A minibinder against a TnsA endonuclease N-terminal domain-containing protein

The surface this binder covered was a mostly helical patch near the C-terminus of a TnsA endonuclease N-terminal domain-containing protein from Acetobacteraceae. One helix and a neighbouring helix-and-loop segment presented a mix of nonpolar, polar and charged side chains. Every structure and binding outcome described here was computed, and none was measured.

The target sequence: MRKFALGAVPTHGNWNPHFPAKPPKAKAKDKTASKQEKGKAPDEEEQDQPKTRTQVPTYYPPAKGAQRYERLRNYHHRDAAFLLDARHEVRGWTSTAEAIEVHWEGKDFKFIPDFIVHEETRSYALTILHPLAKLDARRKKRLAAVRAACERQGLGFVYLNRDEVTEDAALPGAKDLFYYRYWQWPDSLPFTVSTVAERHAPATLGELHRLLDGFATWQQLLAMVANGFVVADVSAGLGRNTPVLACRTKGWRT

The starting 63-residue binder: MVSIDDLDGLTDEEARDAAVEYYMHGRLKEAIRFLRRAAGEAPLSDEELRRLLNIYARPPDFR

Co-folded model of the target and the binder:
């Protein structure tokens, strides 16, 4: 089992879904007049990125997925996967999204989001934009068409630039949680932790650790967070002041 | 207090509540049985259950 040691103090996350202000208007163009331009939009949101040394595929083992491994395009998508596994709102996710048919300016094209994300009451497509893409009016309209297509399938649509992922305050803590996911703990620990937390409602991981009175080491408590037995808000960082929101007797993988 | 005869019919929450009630009345053996019922298959010794009862039953500001 691979171990990673991370030590940075995280800051606030920027992970909020967006919804369009209003739905896109009905079809504006005769698509027979633009047939030869099908799928060739110059500012497409598809993953047709230049191949470079930094785009080596990675196999990532999700905490919150049915697949043993998710194939990720590059290290920016891996950073997003770390964040998805750490976000308490996320119940599940996949990087193997099906193409979404989008109608825009009389043309049809296929859009493949980078992730599909499932929260308790909603699901959304998540796309990490190319780092050189500027959001001018035309690109915003194209993204609105993508959002409308997602909404017809019951999906929200979220997009982030790479800096919003790599500079997310939660990212260092998310990487730490990946490391502690594989830390060993007594089989009884989820019951012990949830029993103490239900009674005493500690506000933070530090308070919970103190209340446990030696039933868990700090590392074992972080393992409880990483595996979903302790629900913590890591958006401002992972440490003794990290808020505890809930405890569960079943984790992400059970 | 919930009877020991009703042990198997309790929810986990009811079993924990019963465990505390017996513990507060000095009936440690019964308290441990109810907490063990709430623990299900969790492998806790009687001593660990006693330690957990002490933490669980404690008023909120004592730790």
């Amino acid at each position: 089992m691979r171990k990673f040691a991370l030590g940075a103090v995280p800051t606030h996350g920027n992970w909020n879904p967006h919804f369009p202000a209003k739905p896109p208007k009905a079809k504006a163009k005769d698509k027979t007049a633009s047939k030869q331009e099908k799928g060739k939009a110059p500012d497409e949101e598809e993953q047709d990125q230049p191949k470079t040394r930094t785009q080596v595929p990675t196999y990532y083992p999700p905490a919150k997925g049915a697949q043993r491994y998710e194939r990720l395009r590059n290290y920016h998508h891996r950073d997003a996967a770390f964040l998805l596994d750490a976000r308490h709102e996320v119940r599940g996710w996949t990087s193997t999204a099906e193409a979404i048919e989008v109608h825009w300016e009389g043309k049809d094209f296929k859009f493949i989001p980078d992730f599909i994300v499932h929260e308790e009451t909603r699901s959304y497509a998540l796309t990490i934009l190319h780092p050189l893409a500027k959001l001018d009016a035309r690109r915003k309209k194209r993204l609105a068409a993508v959002r409308a297509a997602c909404e017809r399938q019951g999906l929200g649509f979220v997009y982030l630039n790479r800096d919003e992922v790599t500079e997310d305050a939660a990212l260092p803590g998310a990487k730490d949680l990946f490391y502690y996911r594989y830390w060993q703990w007594p089989d009884s620990l989820p019951f012990t932790v949830s029993t103490v937390a239900e009674r005493h409602a500690p506000a933070t991981l530090g308070e919970l650790h103190r209340l446990l009175d030696g039933f868990a080491t700090w590392q074992q408590l972080l393992a409880m967070v990483a595996n979903g037995f302790v629900v913590a808000d890591v958006s401002a960082g992972l440490g003794r002041n990290t808020p505890v929101l809930a405890c569960r007797t079943k984790g992400w993988r059970t | 207090m919930v009877s020991i005869d009703d042990l198997d019919g309790l929810t986990d929450e009811e079993a924990r509540d019963a465990a505390v009630e017996y513990y507060m009345h000095g009936r440690l053996k019964e308290a441990i049985r109810f907490l063990r019922r709430a623990a299900g298959e969790a492998p806790l010794s009687d001593e660990e259950l006693r330690r957990l009862l002490n933490i669980y039953a404690r008023p909120p500001d004592f730790r």

Binder helix 4 lay against target Phe191, Thr192, Thr195, Val196 and Phe215, with its far end reaching Arg199 and His200. Helix 3 and the following loop covered target Asp187, Ser188 and Phe191, while helix 2 approached Glu198. Throughout, residues numbered 187 and above belong to the target, and every swap is in the binder. Each mutant was built on, and compared with, the best design up to that point, which I call the template.

Here p.Pro59Lys with p.Pro60Phe kept predicted binding steady. Both prolines sat in the binder's C-terminal tail and only grazed target His200. Lys59 did much the same, Phe60 found no lasting partner, and binder Arg16 picked up a contact with Thr195. The prolines seemed to contribute little to the interface, and the template stayed as it was.

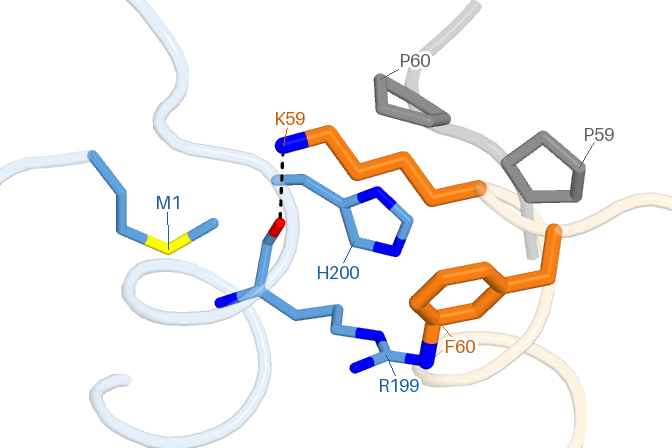
The p.Pro59Lys and p.Pro60Phe swaps near target Arg199 and His200, with the old binder laid onto the new pose, old side chains in gray, new ones in orange and target residues in blue. Each close-up shows one of several predicted models, with close polar atoms joined by dashes; the text counts only contacts that most of the models share.

For this binder, p.Arg58Lys was binding-neutral in the prediction. Arg58, also in the tail, had brushed target Arg199 and His200. The lysine kept the positive charge and made a backbone hydrogen bond to Arg199, and binder Arg16 again settled against Thr195. Neither contact brought a clear advantage, so the swap was not kept.

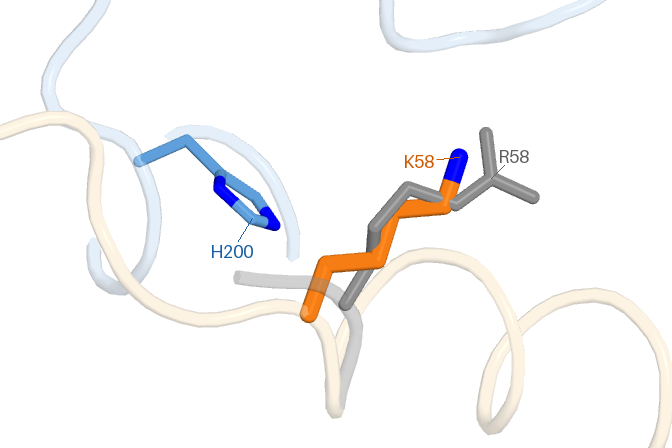
The p.Arg58Lys swap beside target His200.

The bottom line on p.Arg51Gln with p.Arg58Glu was much poorer predicted binding. Arg51, on helix 4, had hydrogen-bonded to the backbone of target Asp213 and rested on Phe215, whereas Arg58 had been peripheral. The mutant could not be placed reliably on the target and was dropped. Glutamine may have been too short to replace Arg51, or the added negative charge may have been unwelcome near Asp213, but the two swaps could not be separated.

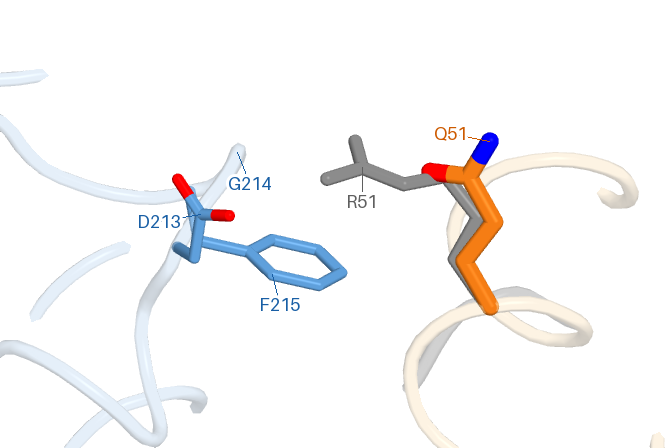
The p.Arg51Gln swap beside target Asp213, Gly214 and Phe215.

The computed outcome of p.Leu52Pro was a large loss of binding to the target. Leu52 had sat at the centre of the interface, touching target Phe191, Thr192, Thr195 and Phe215. With proline there, no convincing complex formed. Proline has less reach and no backbone NH to donate, so it probably both emptied this site and distorted helix 4. Leucine stayed.

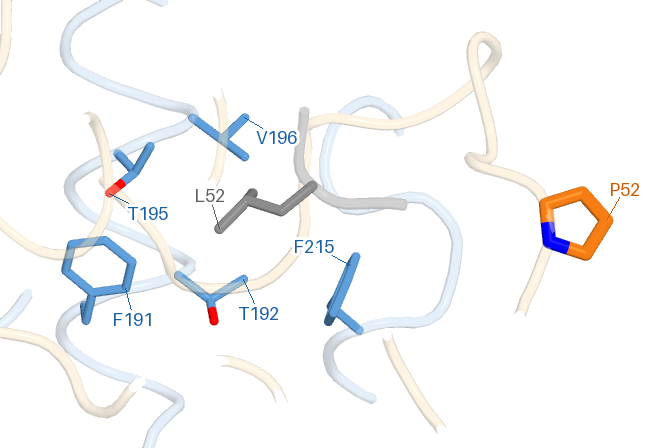
The p.Leu52Pro swap, laid onto the template's pose, among target Phe191, Thr192, Thr195, Val196 and Phe215.

Here p.Tyr56Ser lowered predicted binding sharply. One helical turn beyond Leu52, the tyrosine had lain against target Thr195 and Arg199 and made a backbone hydrogen bond to the latter. The serine mutant had no dependable binding mode and was discarded. A small polar side chain presumably could not cover the threonine methyl and the aliphatic stem of the arginine.

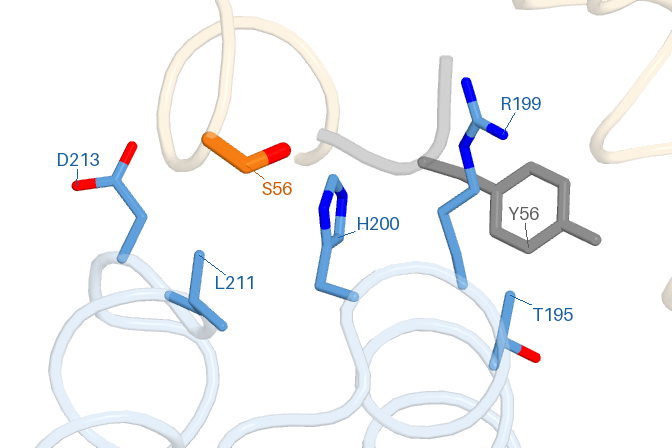
The p.Tyr56Ser swap, laid onto the template's pose, near target Thr195, Arg199 and His200.

For this binder, p.Arg16Ala was predicted to hinder binding severely. Arg16 had reached from helix 2 to form a salt bridge with target Glu198, and with alanine the binder's position became uncertain. The swap removed charge and bulk together, so it could not show which had mattered. The template was unchanged.

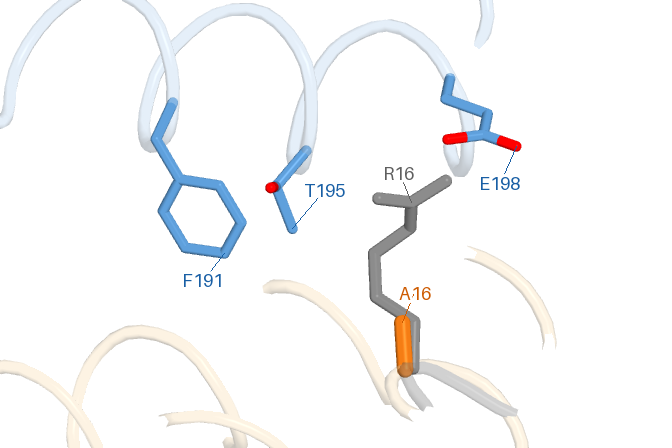
The p.Arg16Ala swap, laid onto the template's pose, facing target Phe191, Thr195 and Glu198.

The bottom line on p.Ala42Phe was improved binding in the model. In the loop between helices 3 and 4, alanine had touched only target Ser188. Phenylalanine kept that contact and extended to Phe191 and Thr249. The gain plausibly came from its ring burying more surface beside the target's own aromatic side chain. This mutant became the template.

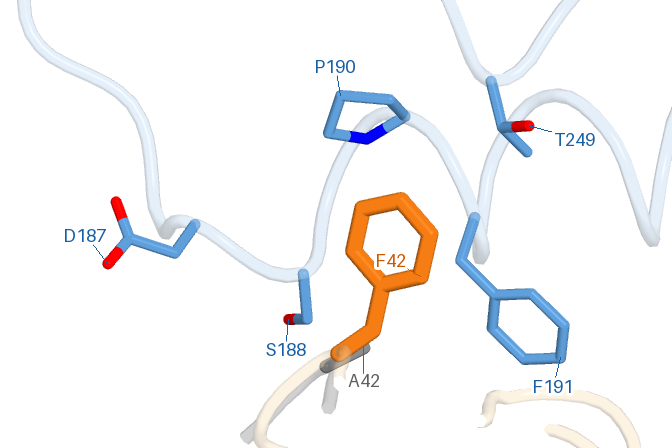
The p.Ala42Phe swap among target Asp187, Ser188, Pro190, Phe191 and Thr249.

The predicted outcome of p.Arg16His was a loss of binding to the target. Histidine gave up the salt bridge to Glu198 and leaned on Thr195 instead. Binder Leu35 gained a contact with Phe191, while binder Ala57 lost a backbone hydrogen bond to Arg199. Histidine supplied more bulk than alanine, but its polar ring may have been an imperfect partner for the threonine methyl. The swap was not adopted.

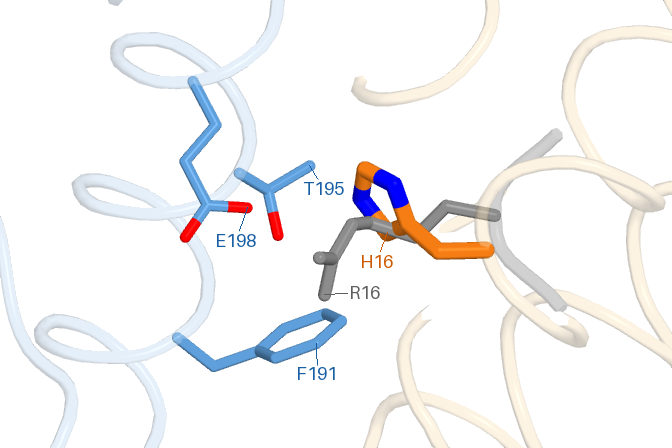
The p.Arg16His swap facing target Phe191, Thr195 and Glu198.

Here p.Leu44Asn with p.Ile55Leu lowered predicted binding. In the loop before helix 4, Asn44 stayed against target Ser188 and hydrogen-bonded to Thr192, but lacked the leucine's contact with Phe191. On the helix, Leu55 retained Phe215 and the backbone bond to His200 while shifting from Val196 to Asp213. Other contacts rearranged too: binder Glu48 gained a hydrogen bond to Ser188, Phe42 moved from Ser188 to Pro190, and Leu52 lost Phe215. The new polar bonds apparently did not repay the disturbed nonpolar packing, though neither swap could be blamed alone. Both were left behind.

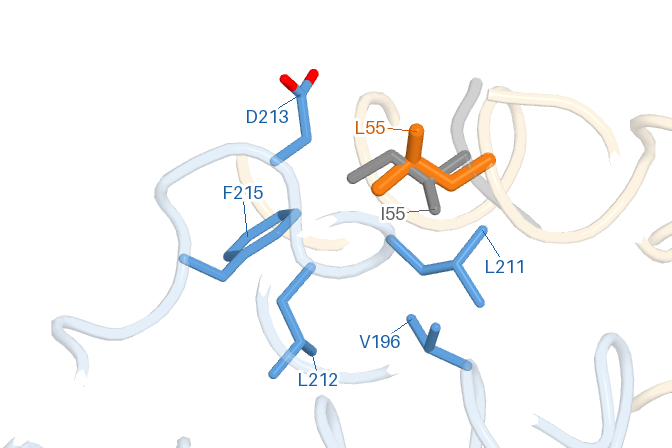
The p.Ile55Leu swap among target Val196, Leu211, Leu212, Asp213 and Phe215.

For this binder, p.Glu13Tyr was computed to be binding-neutral. Glu13, on helix 2, had no persistent contact with the target, and the tyrosine came to rest against Glu198. A ring touching a charged residue at the rim probably buried too little to matter, and the template kept its glutamate.

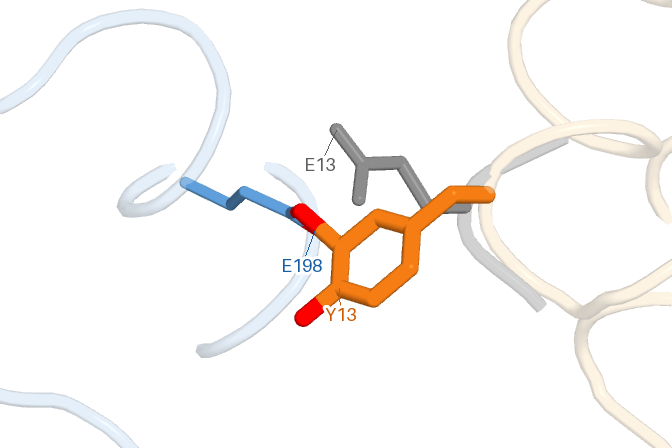
The p.Glu13Tyr swap beside target Glu198.

The bottom line on p.Glu13Leu with p.Phe42Ile was poorer modelled binding. Leu13 only skimmed target Glu198. Ile42 still met Ser188 and Phe191 but fell short of Thr249, and neighbouring binder Pro43 came away from Asp187 and Ser188. I suspected the shorter, branched side chain at 42, since position 13 had tolerated tyrosine, but the pairing left that unproven. The template stood.

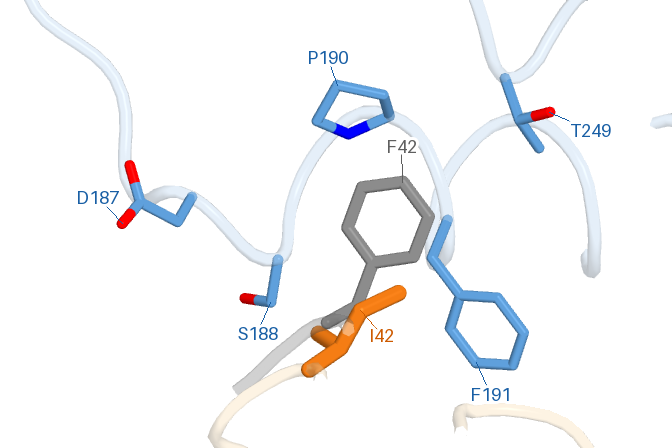
The p.Phe42Ile swap among target Asp187, Ser188, Pro190, Phe191 and Thr249.

The predicted outcome of p.Glu48Gln with p.Asp61Lys was no real change in binding to the target. On helix 4, glutamine lay against target Phe215 just as glutamate had, suggesting that this contact did not need the charge. In the tail, Asp61 had formed a salt bridge with Arg210, whereas lysine made no sustained contact. That bridge therefore looked dispensable. Neither swap was carried forward.

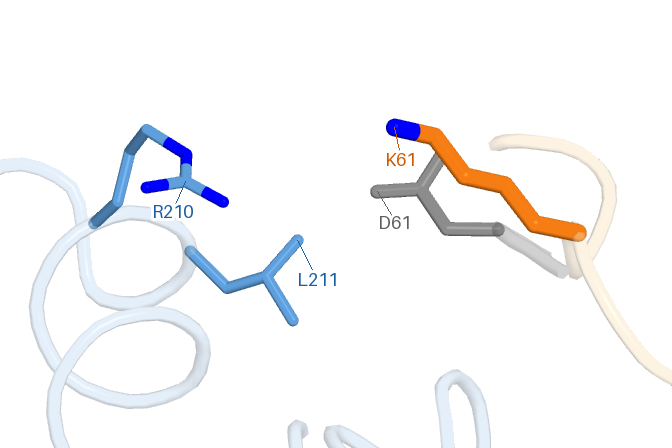
The p.Asp61Lys swap near target Arg210 and Leu211.

Here p.Glu48Ala with p.Leu52Met lowered predicted binding greatly. Ala48 hardly reached target Phe215, although Met52 touched the same four residues as the leucine. In the loop, binder Phe42 exchanged Thr249 for Asp187, and Pro43 lost Asp187 and Ser188, while binder Ile55 and Tyr56 gained contacts with Leu211 and His200 respectively. Less cover on Phe215 or a more flexible central side chain might have unsettled the fit, but the contacts did not fully explain so large a drop. The pair was dropped.

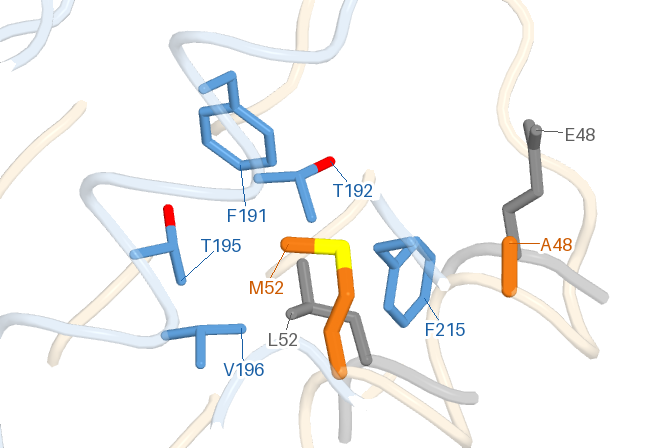
The p.Glu48Ala and p.Leu52Met swaps beside target Phe191, Thr192, Thr195, Val196 and Phe215.

For this binder, p.Arg16Ile with p.Pro59Asp helped predicted binding. Isoleucine surrendered the Glu198 salt bridge and sat against target Thr195, while Asp59 made no stable contact. Binder Asp17 now formed a salt bridge with Arg199, and Tyr56 gained a hydrogen bond to Thr195 and a contact with Val196. In exchange, Leu52 left Thr195 and Ala57 lost its backbone bond to Arg199. Set beside alanine and histidine, this suggested that position 16 needed either arginine's reach to Glu198 or enough nonpolar bulk against Thr195. The share due to Asp59 was unknown, and both swaps entered the template.

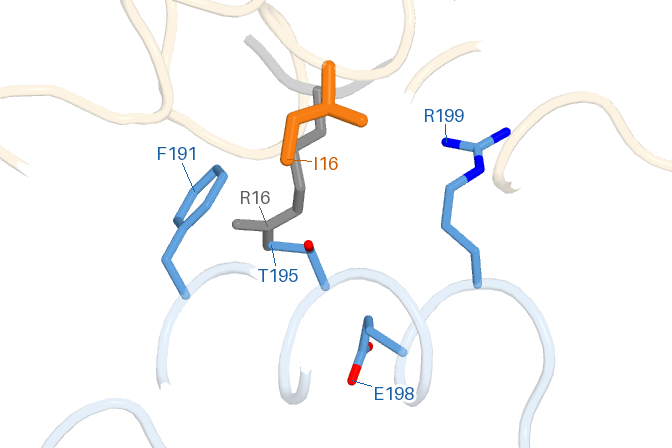
The p.Arg16Ile swap facing target Phe191, Thr195, Glu198 and Arg199.

The bottom line on p.Tyr56Leu with p.Asp61Asn was improved binding, as modelled. Leucine lost the tyrosine's hydrogen bond to target Thr195, but still covered Thr195, Val196 and Arg199 and made a backbone hydrogen bond to Arg199. Position 61 had no regular partner in this template, before or after its swap. Binder Ala38 gained a contact with Phe191, and Pro60 with His200. Given the serine result, position 56 seemed to need nonpolar bulk more than a ring or hydroxyl, though the gain could not be assigned to leucine alone. Both swaps were kept.

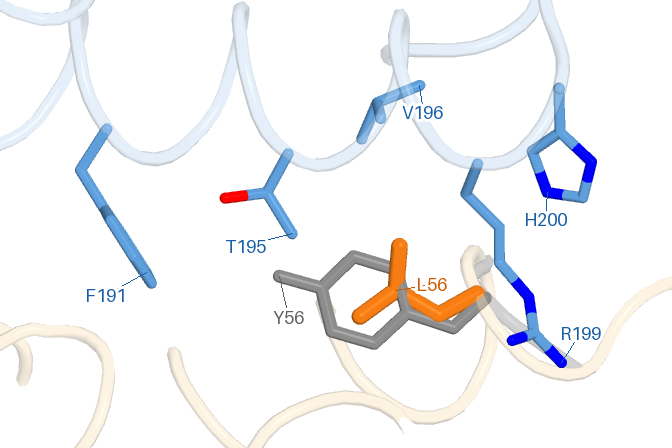
The p.Tyr56Leu swap among target Phe191, Thr195, Val196, Arg199 and His200.

That mutant was the best design overall, carrying p.Arg16Ile, p.Ala42Phe, p.Tyr56Leu, p.Pro59Asp and p.Asp61Asn. Its interface was modelled with confidence, and its predicted binding was far better than that of the starting binder.

The final sequence: MVSIDDLDGLTDEEAIDAAVEYYMHGRLKEAIRFLRRAAGEFPLSDEELRRLLNILARDPNFR

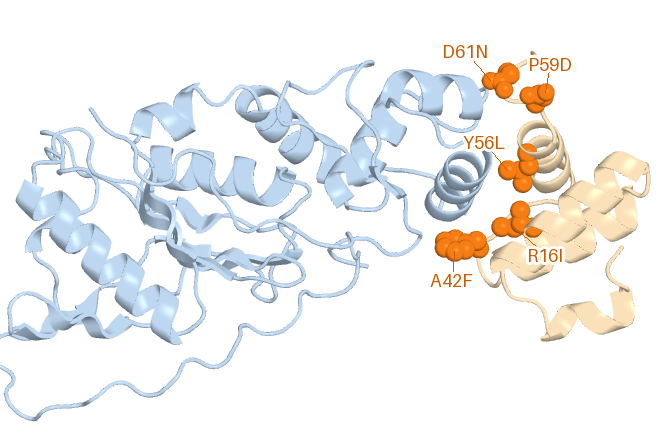
The whole final complex, with the target in pale blue, the binder in pale orange and side chains that differ from the start as orange spheres.

Taken together, the predictions favored continuous nonpolar cover over target Phe191, Thr195, Val196 and Phe215. On binder helix 4, that meant leucine at 52, isoleucine at 55 and a sizeable hydrophobic residue such as leucine at 56, with glutamate or glutamine at 48 lying against Phe215. In the preceding loop, they favored phenylalanine at 42, reaching Phe191 and Thr249, supported by Leu44. On helix 2, isoleucine at 16 was the best-placed choice tried, albeit alongside another swap. Around this core, binder Asp17 paired with target Arg199, and Arg51 and Arg58 engaged Asp213, while positions 13 and 59 to 61 appeared tolerant. The changes to avoid were proline within helix 4, small side chains at 16 or 56 and, on the weaker evidence of paired swaps, a polar residue at 44, alanine at 48 with methionine at 52, or removing both arginines near Asp213.